The site to be covered on this target, a Holliday junction resolvase, mixes greasy and aromatic side chains with charged ones across helices, strands and loops. A binder has to bury the nonpolar surface while finding partners for the charges it displaces from water. The starting point here is a 71-residue minibinder. All structures and binding effects below are computational predictions, with no experimental measurements behind them.

Target: MKILSLDLSTKSSGYAVFEDEKLIDYGVIKSTDEDLLVRGNYMAEFVRLLCEKYGKFDLVGIEELKVLSNQATLVKLAQVQGMVLRELKDQEVKFVMPTVWRKKFKLNGKRADAKAKAIELCGELGYEVECDDDAEAILLGIYFQKGLTRKP

Starting binder: VKASDVFSRPTRLEQARYFAKEHMLEKFAGQPGDPAYQRIAAEHAAILAEHPLFALFDEDERKGFKSRIPQ

Backbone model:
Amino acid sequence: MKILSLDLSTKSSGYAVFEDEKLIDYGVIKSTDEDLLVRGNYMAEFVRLLCEKYGKFDLVGIEELKVLSNQATLVKLAQVQGMVLRELKDQEVKFVMPTVWRKKFKLNGKRADAKAKAIELCGELGYEVECDDDAEAILLGIYFQKGLTRKP
Amino acid sequence: VKASDVFSRPTRLEQARYFAKEHMLEKFAGQPGDPAYQRIAAEHAAILAEHPLFALFDEDERKGFKSRIPQ
């Protein structure tokens, strides 16, 4: 059973790949270009290449966009998500609300505390992470993996 | 006369696609026999042949695109 998890953002997205409950790849997809179209194309192309490298996933799990007071930021996030989703047209995709999966790992407190906890949890699991972006992508992947191994 | 004075510079979108491939190729960790590696390397080489200036991009020009590869 092979799973890709994606924690998408407009500048720095995290991903993780699990196969048979083993973390086999993870990282950060980052672009500092001023143009969102360029940043989104970079992220979408990298996701396409992950599909080339690993083939078809049993599930691609994505953190759903939450309602934000800043609509311009929400639009940008949706544009990046749309570019990435185009590259996932042949994949089984599922979304989860941040509050749902973060509650599972007790990451639903203050943002700074949640990010530090995500890094700490990955360390306790034996994973070396660069930052919170790849840490959260790993935990998101574990969430989706447990959902797939549970009977409906 | 520098090559940058002769050849057209690739667009930022072309750079995004090119460097995504380059960064993905790094994730194969010296597995050149992998069919996926070969496909991606062929795409990367075709872009380089069309845009030779990619061979002259330095680290500062590349740093706008990054992914981490764990060992």

Each mutant is built on the best design so far and compared with it. Changed residues belong to the binder, and the residues they contact belong to the target.

## Mutant 1: E14L

E14, in the binder's first helix, makes no steady contact with the target. Can a leucine here matter?

Prediction: E14L is expected to enhance affinity and is carried forward. L14 makes no steady contact either, but binder R9 gains a salt bridge with target D35 and packs against L37. The effect is probably indirect, perhaps through leucine's stronger preference for helices.

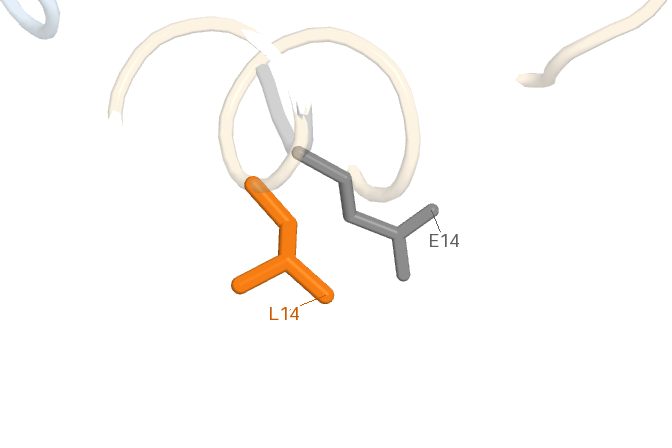
E14L, with the old side chain gray and the new one orange; target residues, blue in these close-ups, are too distant to appear. Only one of the repeated predictions is pictured each time, with dashes for its possible hydrogen bonds; a bond that most other predictions lack is treated as absent in the text.

## Mutant 2: K66S

K66, in the binder's tail loop, only grazes target V28. What does a small, polar serine do?

Prediction: The change is predicted to be neutral and is not kept. The backbone of S66 hydrogen-bonds to target K30 and Y42, while binder H23 loses its bond to Y42, so gain and loss may cancel.

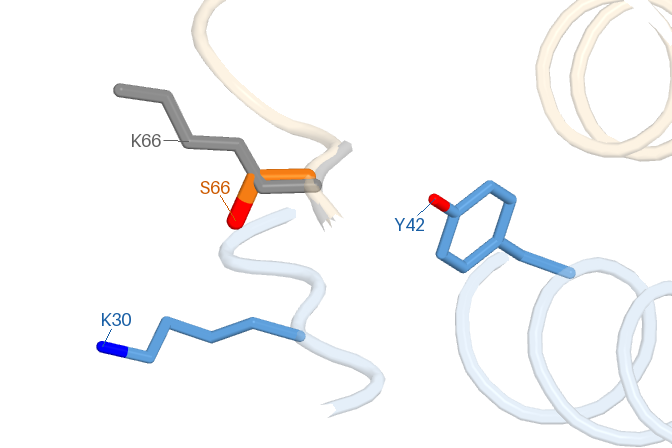
K66S beside target K30 and Y42.

## Mutant 3: R9L, F28L, A36Q, R68S

R9 pairs with target D35 and packs against L37, F28 rests on K53, and A36 brushes E52 and K53. R68 lies against Y26 and forms salt bridges with E130 and D134. How does replacing all four fare?

Prediction: This mutant scores far below the best design so far. L28 and Q36 pack against K53 and S68 hydrogen-bonds to V28 and E130, but both arginines' salt bridges are gone. That is a plausible cause, though no change is isolated.

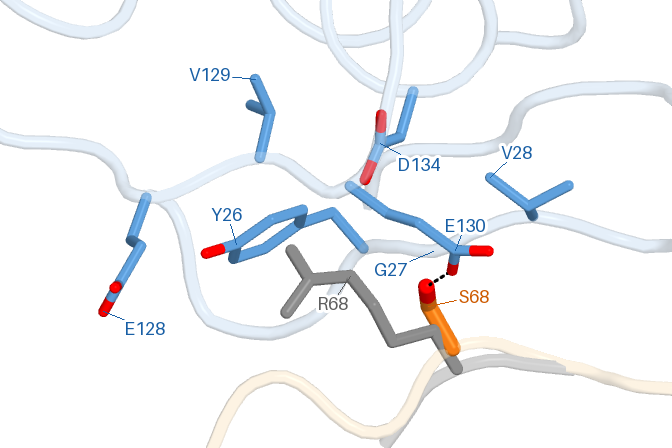
R68S near target Y26, V28, E128, E130 and D134.

## Mutant 4: F28W

F28, on the first helix, leans against target K53. Does a larger ring make a difference?

Prediction: Predicted binding is unchanged, and F28 stays. W28 makes the same contact while binder M24 loses its own with K53, so the extra bulk seems to add nothing.

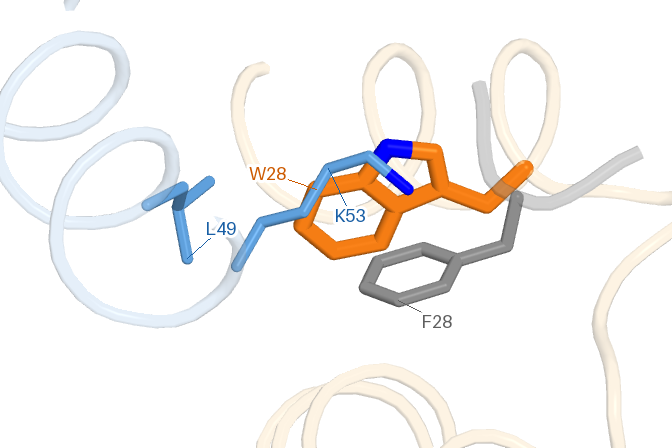
F28W beside target L49 and K53.

## Mutant 5: A20N, R39Y, G64L, F65L

A20 nestles against target Y42, E45 and F46, and R39 pairs with E52. In the tail, G64 and F65 lightly touch K30, and F65 also Y42. What follows from changing them together?

Prediction: The combination is predicted to be strongly deleterious, with no reliable bound structure. Asparagine may crowd alanine's niche, but the other changes could also be responsible.

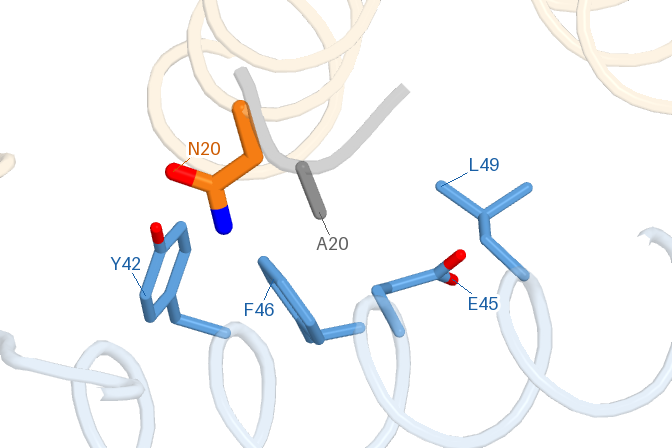
A20N among target Y42, E45, F46 and L49.

## Mutant 6: P70A

P70, near the tail's end, lies against target D25 and Y26. Does its rigid ring matter?

Prediction: The mutant scores level with the best design so far and is set aside. A70 still packs against Y26, which may be enough.

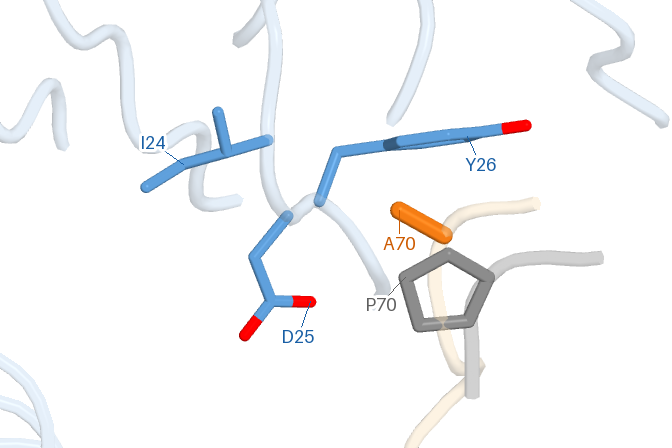
P70A beside target I24, D25 and Y26.

## Mutant 7: R12W, A20R, K27Y, R39A

R12, K27 and R39 form salt bridges with target D33, D25 and E52, respectively, and A20 sits against Y42, E45 and F46. How does this redistribution of charge and bulk fare?

Prediction: A much weaker binder is expected, and it cannot be placed with confidence. Removing three charge pairs and enlarging position 20 are both plausible reasons.

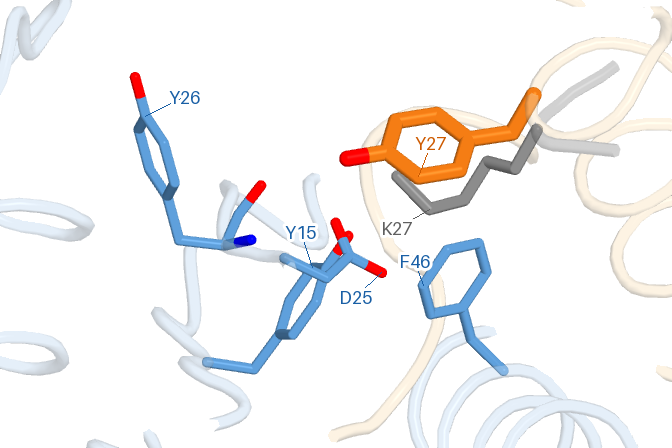
K27Y, laid onto the earlier design's pose, with target Y15, D25, Y26 and F46.

## Mutant 8: K66D

K66 has only its glancing contact with target V28. What if its charge is reversed?

Prediction: No change in affinity is expected, and K66 stays. D66 bonds to target K30 backbone to backbone, and binder S67 gains a hydrogen bond to Y42. Charge seems to count for little here.

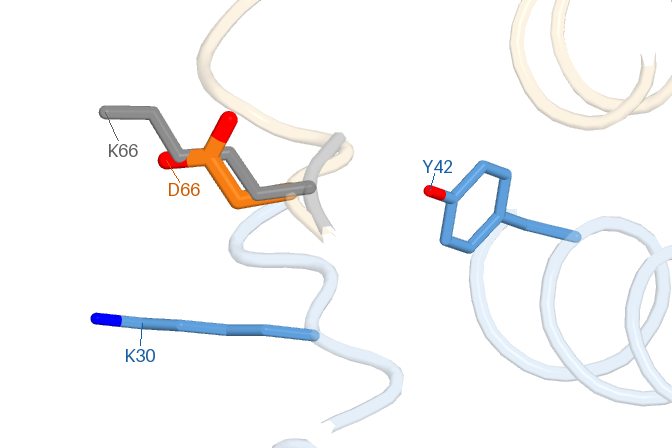
K66D near target K30 and Y42.

## Mutant 9: K66A

What if the same lysine, skimming target V28, is trimmed to a methyl group?

Prediction: This too is predicted to be neutral and is not kept. A66 makes the same backbone bond to K30 as serine and aspartate, suggesting that the side chain matters little in this pose.

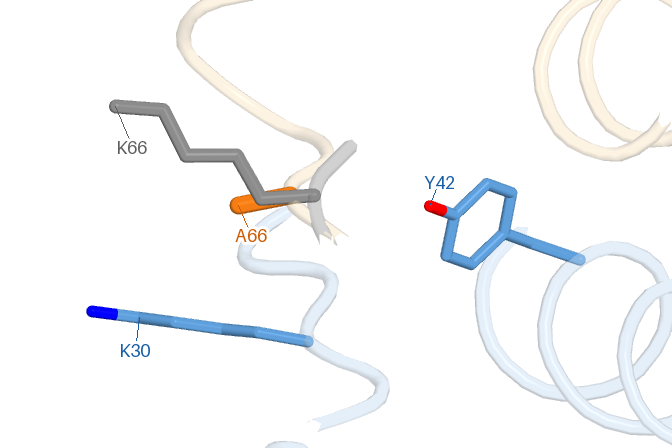
K66A near target K30 and Y42.

## Mutant 10: K21Y

K21, on the first helix, pairs with target E45 and packs against L49, but lies near the like-charged R48. How does tyrosine compare?

Prediction: K21Y is expected to reduce affinity, so lysine stays. Y21 hydrogen-bonds to R48 and keeps the L49 contact. Binder R17 takes over the pairing with E45 but lets go of N41, and that exchange may cost more than the relieved repulsion returns.

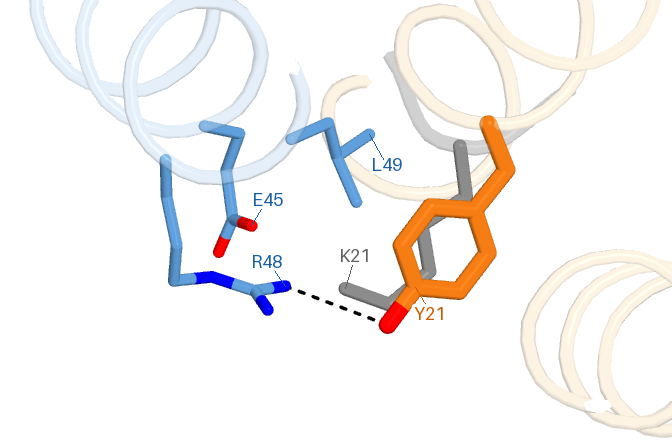
K21Y with target E45, R48 and L49.

## Mutant 11: A20S, F28Y, A36Q, R68F

A20 packs against target Y42, E45 and F46, F28 and A36 lie by K53, and R68 pairs with E130 and D134. What do three more polar side chains and a phenylalanine do?

Prediction: Predicted binding is greatly reduced, and no dependable pose emerges. A hydroxyl in the niche at position 20 or the lost charge at 68 could each contribute.

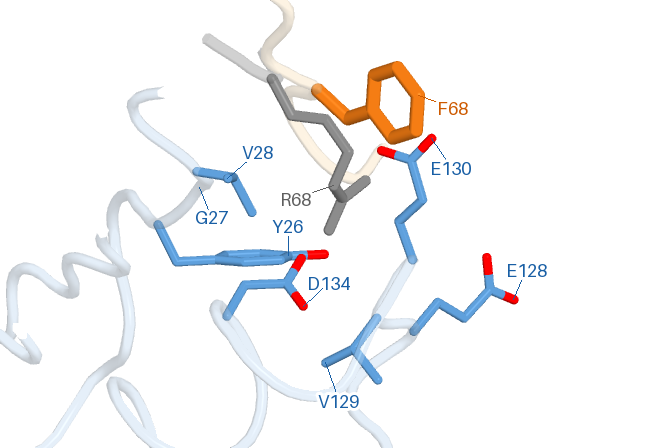
R68F, laid onto the earlier design's pose, near target Y26, E128, E130 and D134.

## Mutant 12: P70R

P70 rests on target D25 and Y26. What does a long, positive side chain do there?

Prediction: Predicted binding is unchanged, and proline remains. R70 keeps the Y26 contact and adds a salt bridge with E128. A charge pair on a flexible tail may barely repay the cost of ordering it.

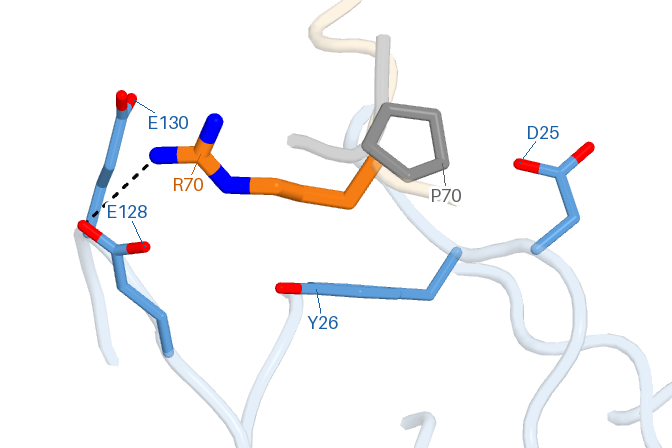
P70R with target D25, Y26, E128 and E130.

## Mutant 13: F28H

F28 packs against target K53. How does a smaller, polar ring compare?

Prediction: F28H is predicted to be beneficial and is carried forward. H28 retains the K53 contact and hydrogen-bonds to D25, a bond not seen with tryptophan or leucine and a likely source of the gain. The pose also shifts, bringing binder F19 against target Y42 and binder K27 to the backbone of Y26.

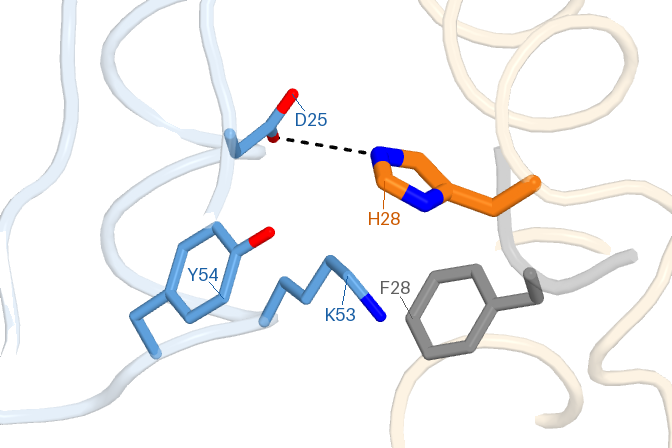
F28H with target D25, K53 and Y54.

## Mutant 14: E22D, E61Y, F65R, K66S

In the shifted pose, E22, F65 and K66 have no steady contacts, and E61 just grazes target T32. What comes of changing all four?

Prediction: This mutant scores above the best design so far and replaces it. Y61 hydrogen-bonds to S31 and packs against Y42, while S66 lies along G27 and V28 and bonds to the V28 backbone. R65 brushes E130, and D22 has no steady partner. The long loop appears better anchored, though no single change can be credited.

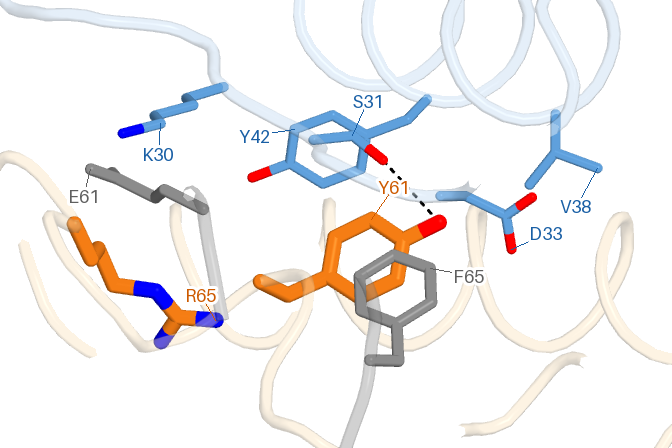
E61Y and F65R, with the old binder laid onto the new pose, near target K30, S31, D33, V38 and Y42.

## Mutant 15: D34G, Y61S, K63M, P70G

D34, between the binder's helices, pairs with target K53. Y61 contacts S31 and Y42, K63 has no steady partner, and P70 now lies along L23 to Y26. What do two glycines, a serine and a methionine do?

Prediction: The set is predicted to be strongly deleterious. None of the new residues holds a steady contact, and binder D60 loses a hydrogen bond to target T32. Several anchors vanish together, which probably loosens the loops.

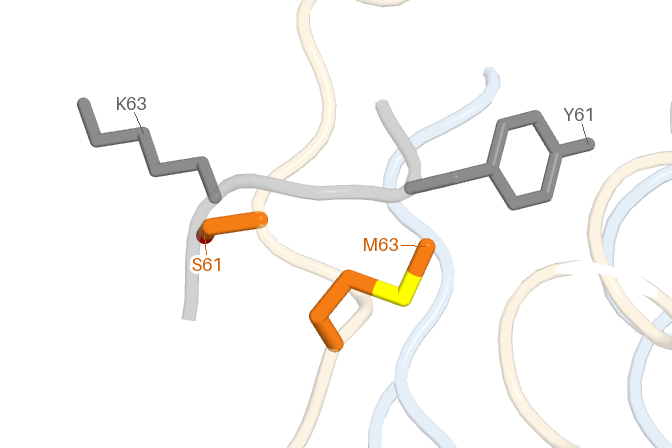
Y61S and K63M, with the old binder laid onto the new pose and no target residue near enough to be drawn.

## Mutant 16: R17K, A20G, H23W, A36S

R17 packs against target E45, A20 against Y42, E45 and F46, and A36 against K53. H23 hydrogen-bonds to Y42 and touches F46. How does resizing these residues fare?

Prediction: A far weaker binder is expected, with no trustworthy pose. Glycine may weaken the helix and tryptophan may crowd the target's rings, but the effects cannot be separated.

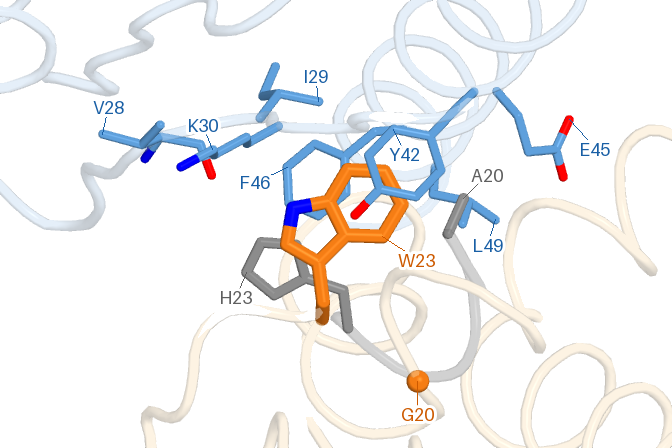
H23W and A20G, laid onto the earlier design's pose, near target V28, K30, Y42, E45 and F46.

## What the predictions favor

The best design overall is mutant 14, carrying E14L, E22D, F28H, E61Y, F65R and K66S. It is expected to be a much stronger binder than the starting design, and its interface is modelled with confidence.

Final binder: VKASDVFSRPTRLLQARYFAKDHMLEKHAGQPGDPAYQRIAAEHAAILAEHPLFALFDEDYRKGRSSRIPQ

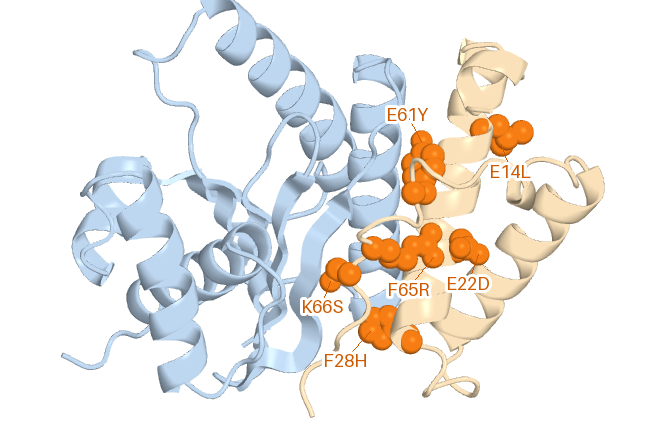
The final complex, with the target pale blue, the binder pale orange and side chains that differ from the start as orange spheres.

At the center, the predictions favor nonpolar side chains on the binder's first helix: L13 against target L37 and V38, small A16 and A20 against Y42, and M24 against F46, L49 and L50. Every mutant that alters A20 loses a reliable pose, although each carries other changes too. Polar rings suit the edges, with binder H23 bonding to target Y42, H28 to D25 and Y61 to S31.

Around this core, the favored design matches charges. Binder R9, R12, K21, K27, R39 and R68 meet target D35, D33, E45, D25, E52 and E128/E130, respectively, while binder D34 and E43 meet target K53 and R48.

The predictions argue against replacing K21 with tyrosine, removing several salt bridges or loop anchors at once, and disturbing the close fit around A20. Extra bulk at binder position 28, or single changes at 66 and 70, bring no predicted gain in the designs where they are tried.